# Reading mutations in a minibinder against a PLAT domain-containing protein

The target is a PLAT domain-containing protein from Pseudomonadota.

Target sequence: MQSGSGGFSARRESTGTYTILFQPVFTTNPAVVGSQWGYGAGQSTLDNVIFPSLSASSVTVQTGDSKGTSTDRNFSFIATGNIG

Starting minibinder: GKPRHAIYAGRFDPDPNAPDGRPLQWEIFISIEVDEARPDVGEFRIYEYDEHNRLVRARRFIARLSPAMQRRLAR

In silico complex, binder last:
Amino acid sequence: MQSGSGGFSARRESTGTYTILFQPVFTTNPAVVGSQWGYGAGQSTLDNVIFPSLSASSVTVQTGDSKGTSTDRNFSFIATGNIG
Amino acid sequence: GKPRHAIYAGRFDPDPNAPDGRPLQWEIFISIEVDEARPDVGEFRIYEYDEHNRLVRARRFIARLSPAMQRRLAR
């Protein structure tokens, strides 16, 4: 996986599951938030994004549909913390 | 060394037929640096990148920090 622009890179691990690597890494675990965005027909306010694993160097993102089934979705995220 | 704070922000449009997904449509990296000699003043750097990892805007400015922000960045 190549690094993204200046601050992180991303890789799709499986349907609805992604790893984001922070470059540079945080000194302690960051705060992370995210949401799905613009999907078209079939999107629901019950659709969700969660972060099942989080460290100073990475976060795992999982997106799902209204029944909790992992599925690929457009999403945005913000991660914030100290970097040294 | 100066305490530094970073904000990563990105948008993804995943492609299930590509192992790496799709590139970001928009990415922002922000860093905030504070000199301990001037804890009420922060240096902000904001970098904006397009989906091809090309820098499209870079900004730097100096601003005064609220007391709450000073406490947060001093750690």

All structures and binding outcomes here are computed predictions; none comes from a measurement.

## 1. Arg75Thr

What does Arg75Thr do at the binder's C-terminus? Predicted affinity holds steady, so the starting design remains the baseline. Both the long, charged arginine and the small threonine only graze target Asn82, suggesting that this position contributes little.

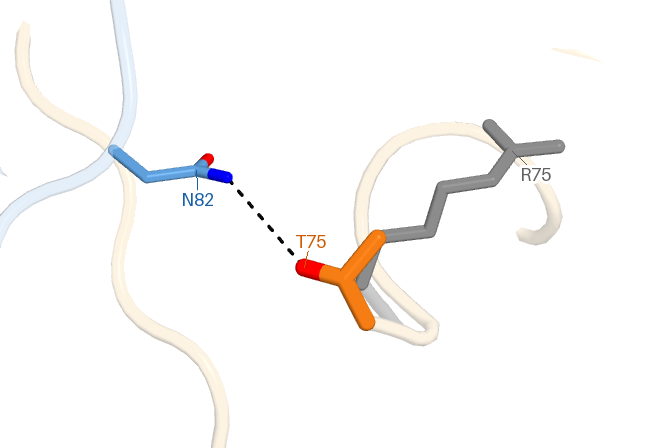
Arg75Thr beside target Asn82, with the old side chain in gray, the new one in orange and the target in blue. Each close-up shows one of several predicted models, with close polar atoms joined by dashes; the text counts only contacts that most of the models share.

## 2. Phe12Ile and Phe29Thr

What if Phe12Ile and Phe29Thr remove a ring from each of the binder's first two strands? The pair is predicted to boost binding and becomes the baseline.

Binder Phe12 lies against target Phe8, Ala10, Ile20, Phe75 and Phe77. Isoleucine keeps only the packing on Phe75 and Phe77, along with the backbone hydrogen bond to Phe75. At position 29, threonine trades contact with target Pro24 for a hydrogen bond to the target's Gly7 backbone. Both new residues are beta-branched, which may suit their strands, but neither can be credited alone.

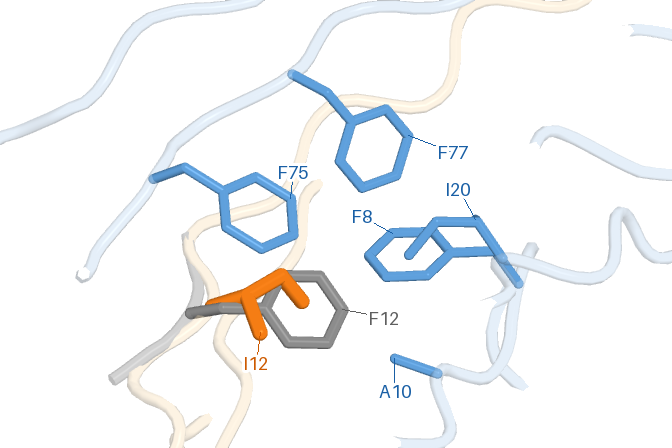
Phe12Ile among target Phe8, Ala10, Ile20, Phe75 and Phe77.

## 3. Ala9Ile

How does the first strand respond to Ala9Ile? Predicted affinity rises, and the mutation is carried forward. Alanine scarcely reaches target Ile78, whereas isoleucine rests against it, and binder Ile7 now meets target Thr80. Burying two aliphatic side chains together across paired strands probably explains the gain.

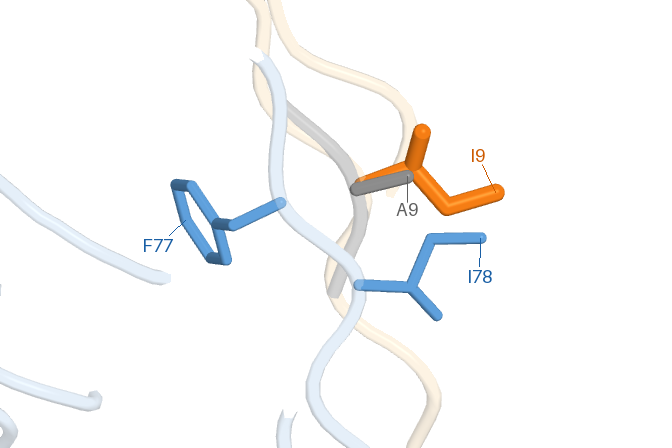
Ala9Ile beside target Phe77 and Ile78.

## 4. Gln25Ser

Does shortening a polar side chain in the second strand, with Gln25Ser, matter? The mutant ties with the baseline in silico and is set aside. Glutamine hydrogen-bonds to the backbone of target Phe8 and Ala10, while serine merely brushes Phe8. Binder Tyr8 gains contact with target Ala79, which may compensate, or the lost bonds may be worth little more than bonds to water.

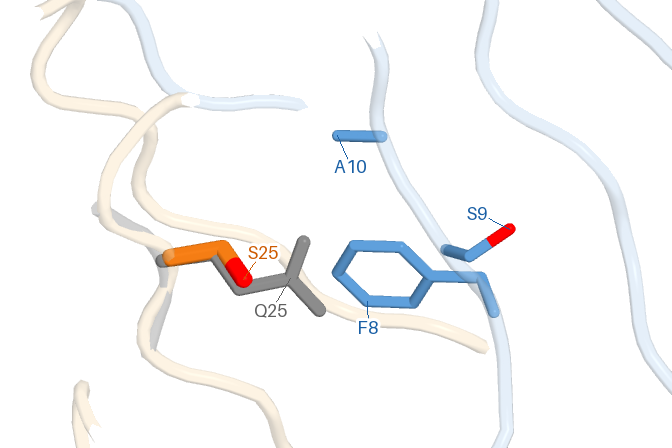
Gln25Ser alongside target Phe8, Ser9 and Ala10.

## 5. Glu27Gln

What happens when Glu27Gln removes a charge from the same strand? Predicted binding is essentially unchanged, and glutamate stays. Both side chains lie against target Gly6 and Phe8 and hydrogen-bond to the Gly7 backbone. The amide adds a bond to the Phe8 backbone, but neither that bond nor the charge seems decisive.

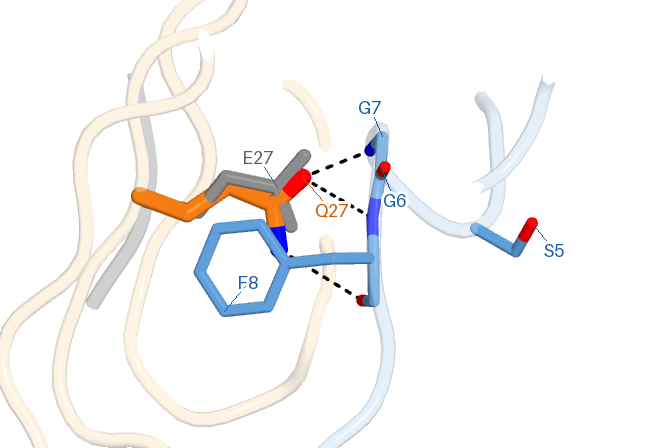
Glu27Gln with target Ser5, Gly6, Gly7 and Phe8.

## 6. His5Asn and Tyr8Phe

How do His5Asn and Tyr8Phe fare together in the first strand? Predicted affinity falls sharply, and the baseline stands.

Binder His5 hydrogen-bonds to target Thr80, Gly81 and Asn82. Binder Tyr8 sits among target Phe8, Phe22 and Phe26 and bonds to the Pro24 backbone. Phenylalanine lacks the hydroxyl for that bond, and asparagine may not reach histidine's partners. The mutant cannot be placed reliably on the target, however, so its contacts are unknown and either mutation could be responsible.

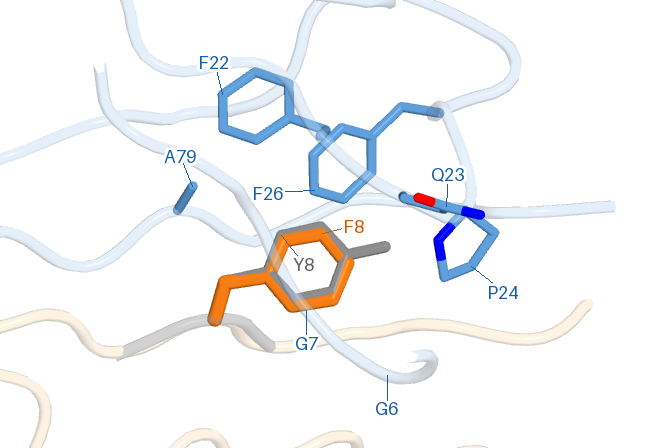
Tyr8Phe near target Phe22, Gln23, Pro24, Phe26 and Ala79.

## 7. Asp13Ala

What about Asp13Ala, at the end of the first strand? It is computed to be neutral and is not kept. Aspartate leans on target Asn74, while alanine only skims Asn74 and Trp37. The carboxylate appears dispensable here.

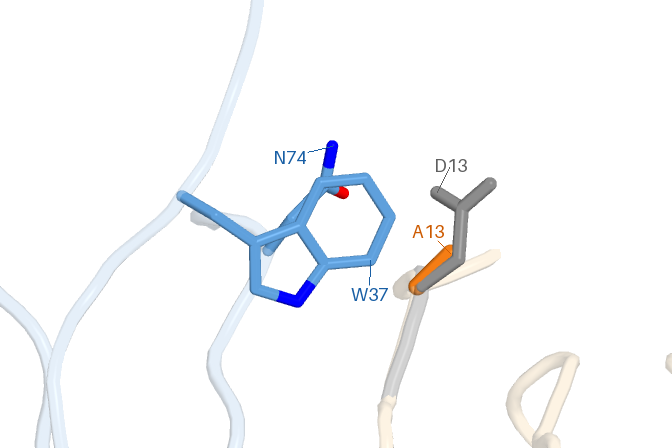
Asp13Ala next to target Trp37 and Asn74.

## 8. Ile12Met and Pro23Asp

Where does pairing Ile12Met with the loop mutation Pro23Asp lead? The mutant underperforms in silico, so both are dropped.

Methionine keeps target Phe75 but exchanges Phe77 for Ala10. Aspartate gives up proline's packing against target Ala10 and Arg11 and touches Met1 instead. Binder Gln25 and Thr29 also lose hydrogen bonds. Poorer aromatic packing or a looser loop could explain the result, and this mutant cannot separate them.

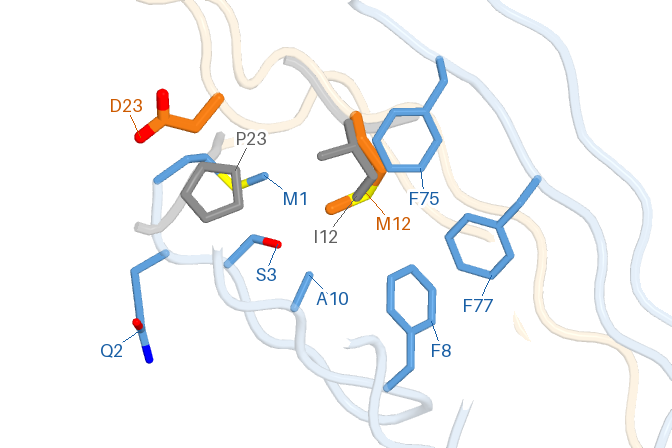
Ile12Met and Pro23Asp with target Met1, Ala10, Phe75 and Phe77.

## 9. Ile9Met and Ile12Thr

What follows from replacing two first-strand isoleucines, through Ile9Met and Ile12Thr? The combination is computed to be strongly unfavorable, and both isoleucines stay. Methionine still reaches target Ile78, while threonine holds Phe75 but loses Phe77. A hydroxyl in those nonpolar surroundings is plausibly costly, though methionine's flexibility may contribute too.

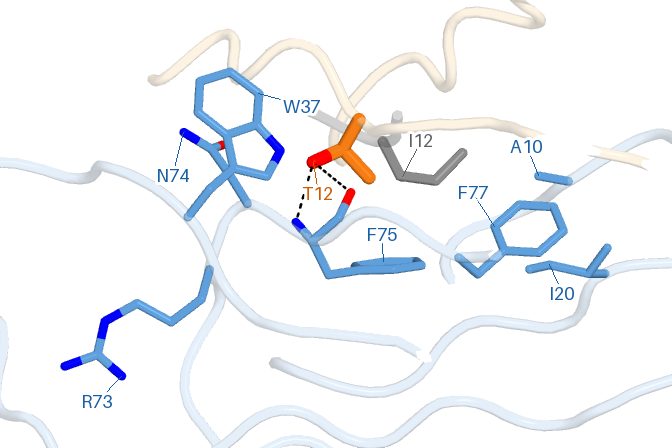
Ile12Thr near target Ile20, Trp37, Phe75 and Phe77.

## 10. Tyr8Val

How does a small, branched residue compare with a ring in Tyr8Val? The mutation is predicted to diminish binding, so tyrosine remains. Valine preserves the backbone pairing with target Ala79 and touches Gly7, Phe8 and Phe77, but loses Phe22, Phe26 and the hydrogen bond to Pro24. This position apparently benefits from tyrosine's reach, its hydroxyl or both.

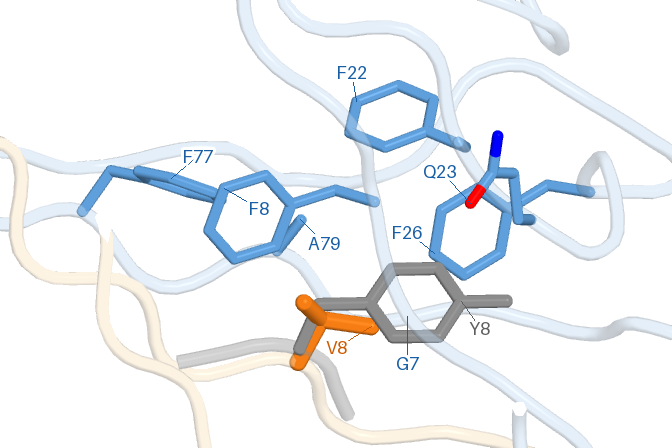
Tyr8Val among target Phe8, Phe22, Phe26, Phe77 and Ala79.

## 11. Ile9Tyr

And what of the opposite kind of exchange next door, Ile9Tyr? Predicted affinity falls steeply, leaving the baseline in place. Isoleucine fits against target Ile78, but the tyrosine mutant has no dependable modelled pose, so contacts cannot explain the loss. Since alanine also does less well, the position may prefer a medium-sized aliphatic side chain.

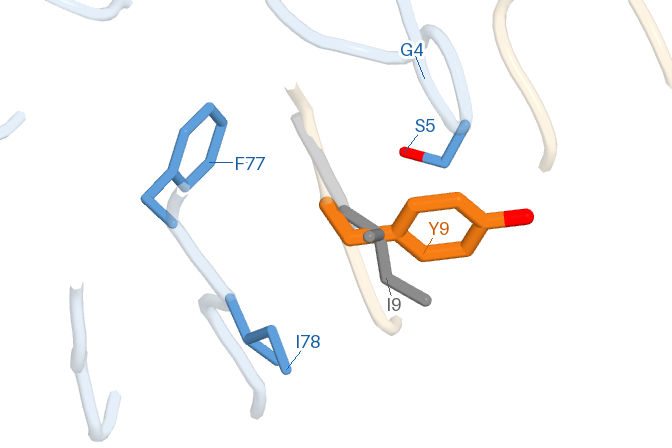
Ile9Tyr with target Gly4, Ser5, Phe77 and Ile78.

## 12. Ala6Tyr and Gly10Ser

What if Ala6Tyr and Gly10Ser enlarge two small residues in the first strand? This mutant underperforms by a wide margin in silico and is discarded.

Tyrosine adds target Pro24 to alanine's contact with Ile83, and serine meets target Phe8 and Phe77. Backbone pairing survives at both positions, yet the hydrogen bonds from binder residue 6 to target Thr80 and from binder Thr29 to target Gly7 disappear. Added bulk at either site may strain the fit despite the extra contacts.

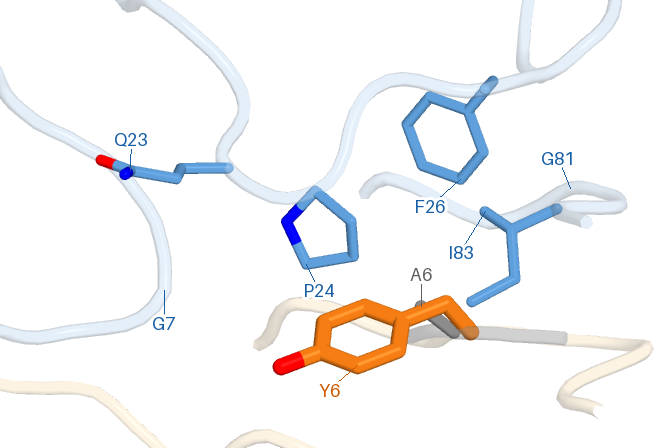
Ala6Tyr near target Pro24, Phe26, Gly81 and Ile83.

## 13. Arg22Leu and Gln25Asn

What comes of Arg22Leu in the loop together with Gln25Asn? They are computed to be unfavorable, and neither is retained.

Arginine hardly engages target Ala10, whereas leucine settles against target Arg12 and Tyr18. Meanwhile binder Pro23 leaves target Ala10 and Arg11, and asparagine loses glutamine's bonds to the target backbone. Because serine is tolerated at position 25, a displaced loop is a reasonable suspect, though an unproven one.

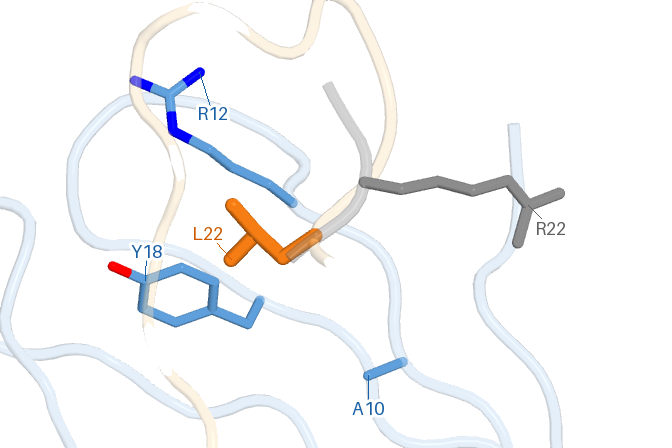
Arg22Leu beside target Ala10, Arg12 and Tyr18.

## 14. Asp13Glu and Arg72Phe

How does Asp13Glu perform alongside Arg72Phe in the binder's helix? The mutant outperforms the baseline in silico and replaces it. The longer glutamate keeps target Asn74 and also reaches Trp37, while binder Lys2 gains contact with target Gly84. Arg72 only brushes target Asn82, and phenylalanine finds no lasting partner on the target. The Trp37 contact may help, but an effect of Phe72 on the binder's own fold cannot be excluded.

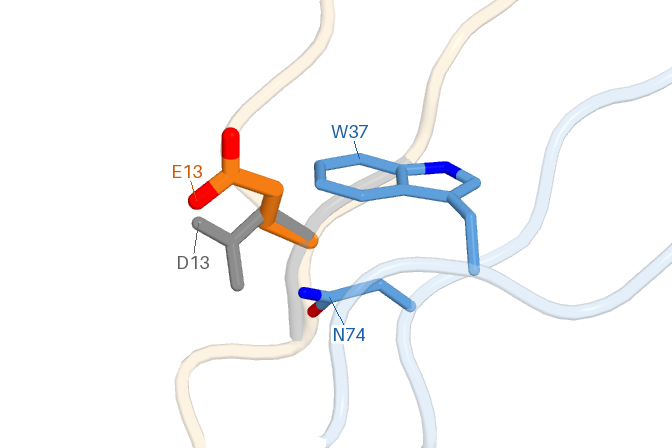
Asp13Glu next to target Trp37 and Asn74.

## 15. Glu27Gly

What happens when Glu27Gly removes a second-strand side chain altogether? Predicted affinity rises, and glycine joins the baseline.

Glutamate's hydrogen bonds to the backbone of target Gly6 and Gly7 vanish, leaving only a faint contact with Phe8. However, binder Tyr8 gains packing against target Gln23 and Ala79 and a bond to the Gln23 backbone. Since the similarly sized glutamine makes no difference, removing bulk probably matters more than removing charge, perhaps by letting Tyr8 settle closer.

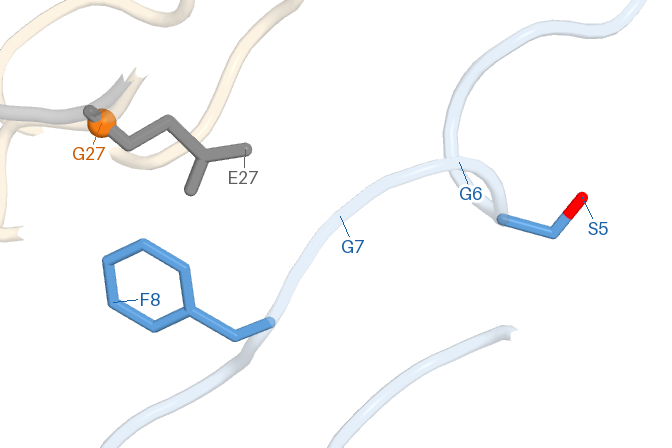
Glu27Gly alongside target Ser5, Gly6, Gly7 and Phe8.

## 16. Tyr47Asn and Tyr49Ile

How does the third strand take Tyr47Asn and Tyr49Ile? Together they are predicted to diminish binding, so both tyrosines stay.

Binder Tyr49 covers target Gly6 and Gly7 and hydrogen-bonds to the Gly6 backbone, while Tyr47 has no stable target contact. Both replacements only graze Gly6, and binder Asn53 loses its bond to target Phe8. A flat ring at position 49 probably suits this glycine-rich stretch, although Tyr47 might also support the binder's fold.

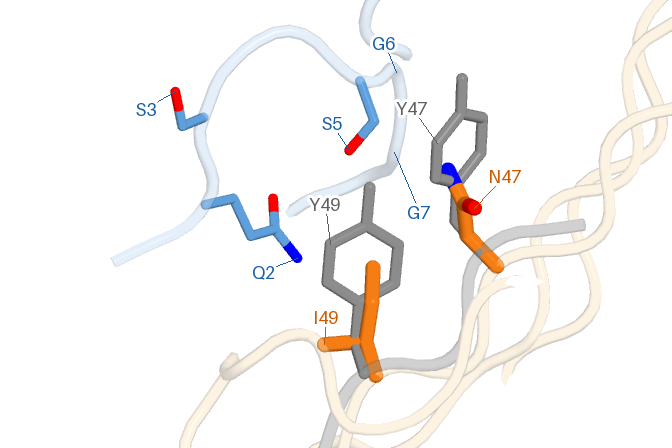
Tyr47Asn and Tyr49Ile near target Ser5, Gly6 and Gly7.

## What the predictions favor

The best design of the series carries Ala9Ile, Phe12Ile, Asp13Glu, Glu27Gly, Phe29Thr and Arg72Phe. It far outperforms the start in silico, with a confidently modelled interface.

Its sequence: GKPRHAIYIGRIEPDPNAPDGRPLQWGITISIEVDEARPDVGEFRIYEYDEHNRLVRARRFIARLSPAMQRFLAR

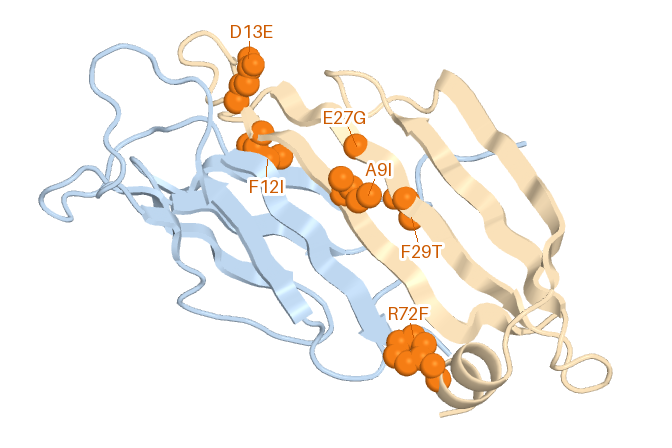
The final complex, with the target in pale blue, the binder in pale orange and side chains that differ from the start as orange spheres.

The predictions favor a binder whose first strand pairs with the target's C-terminal stretch, with backbone bonds from binder positions 4, 6, 8, 10 and 12 to target Ile83, Gly81, Ala79, Phe77 and Phe75. The clearest side-chain preferences come from single mutations: tyrosine at binder position 8 to reach the target's phenylalanines and Pro24 backbone, isoleucine at 9 against target Ile78, and glycine at 27, apparently to leave room.

Paired mutations give more tentative support to a hydrogen-bonding histidine at binder position 5, small residues at 6 and 10, a branched hydrophobe at 12, glutamate at 13, proline at 23 and tyrosine at 49. The predictions argue against valine at 8 and tyrosine at 9 and, less certainly, against a polar residue at 12 or added bulk at 6 and 10. Extra contacts alone do not guarantee higher predicted affinity; the fit of the first strand appears to matter most.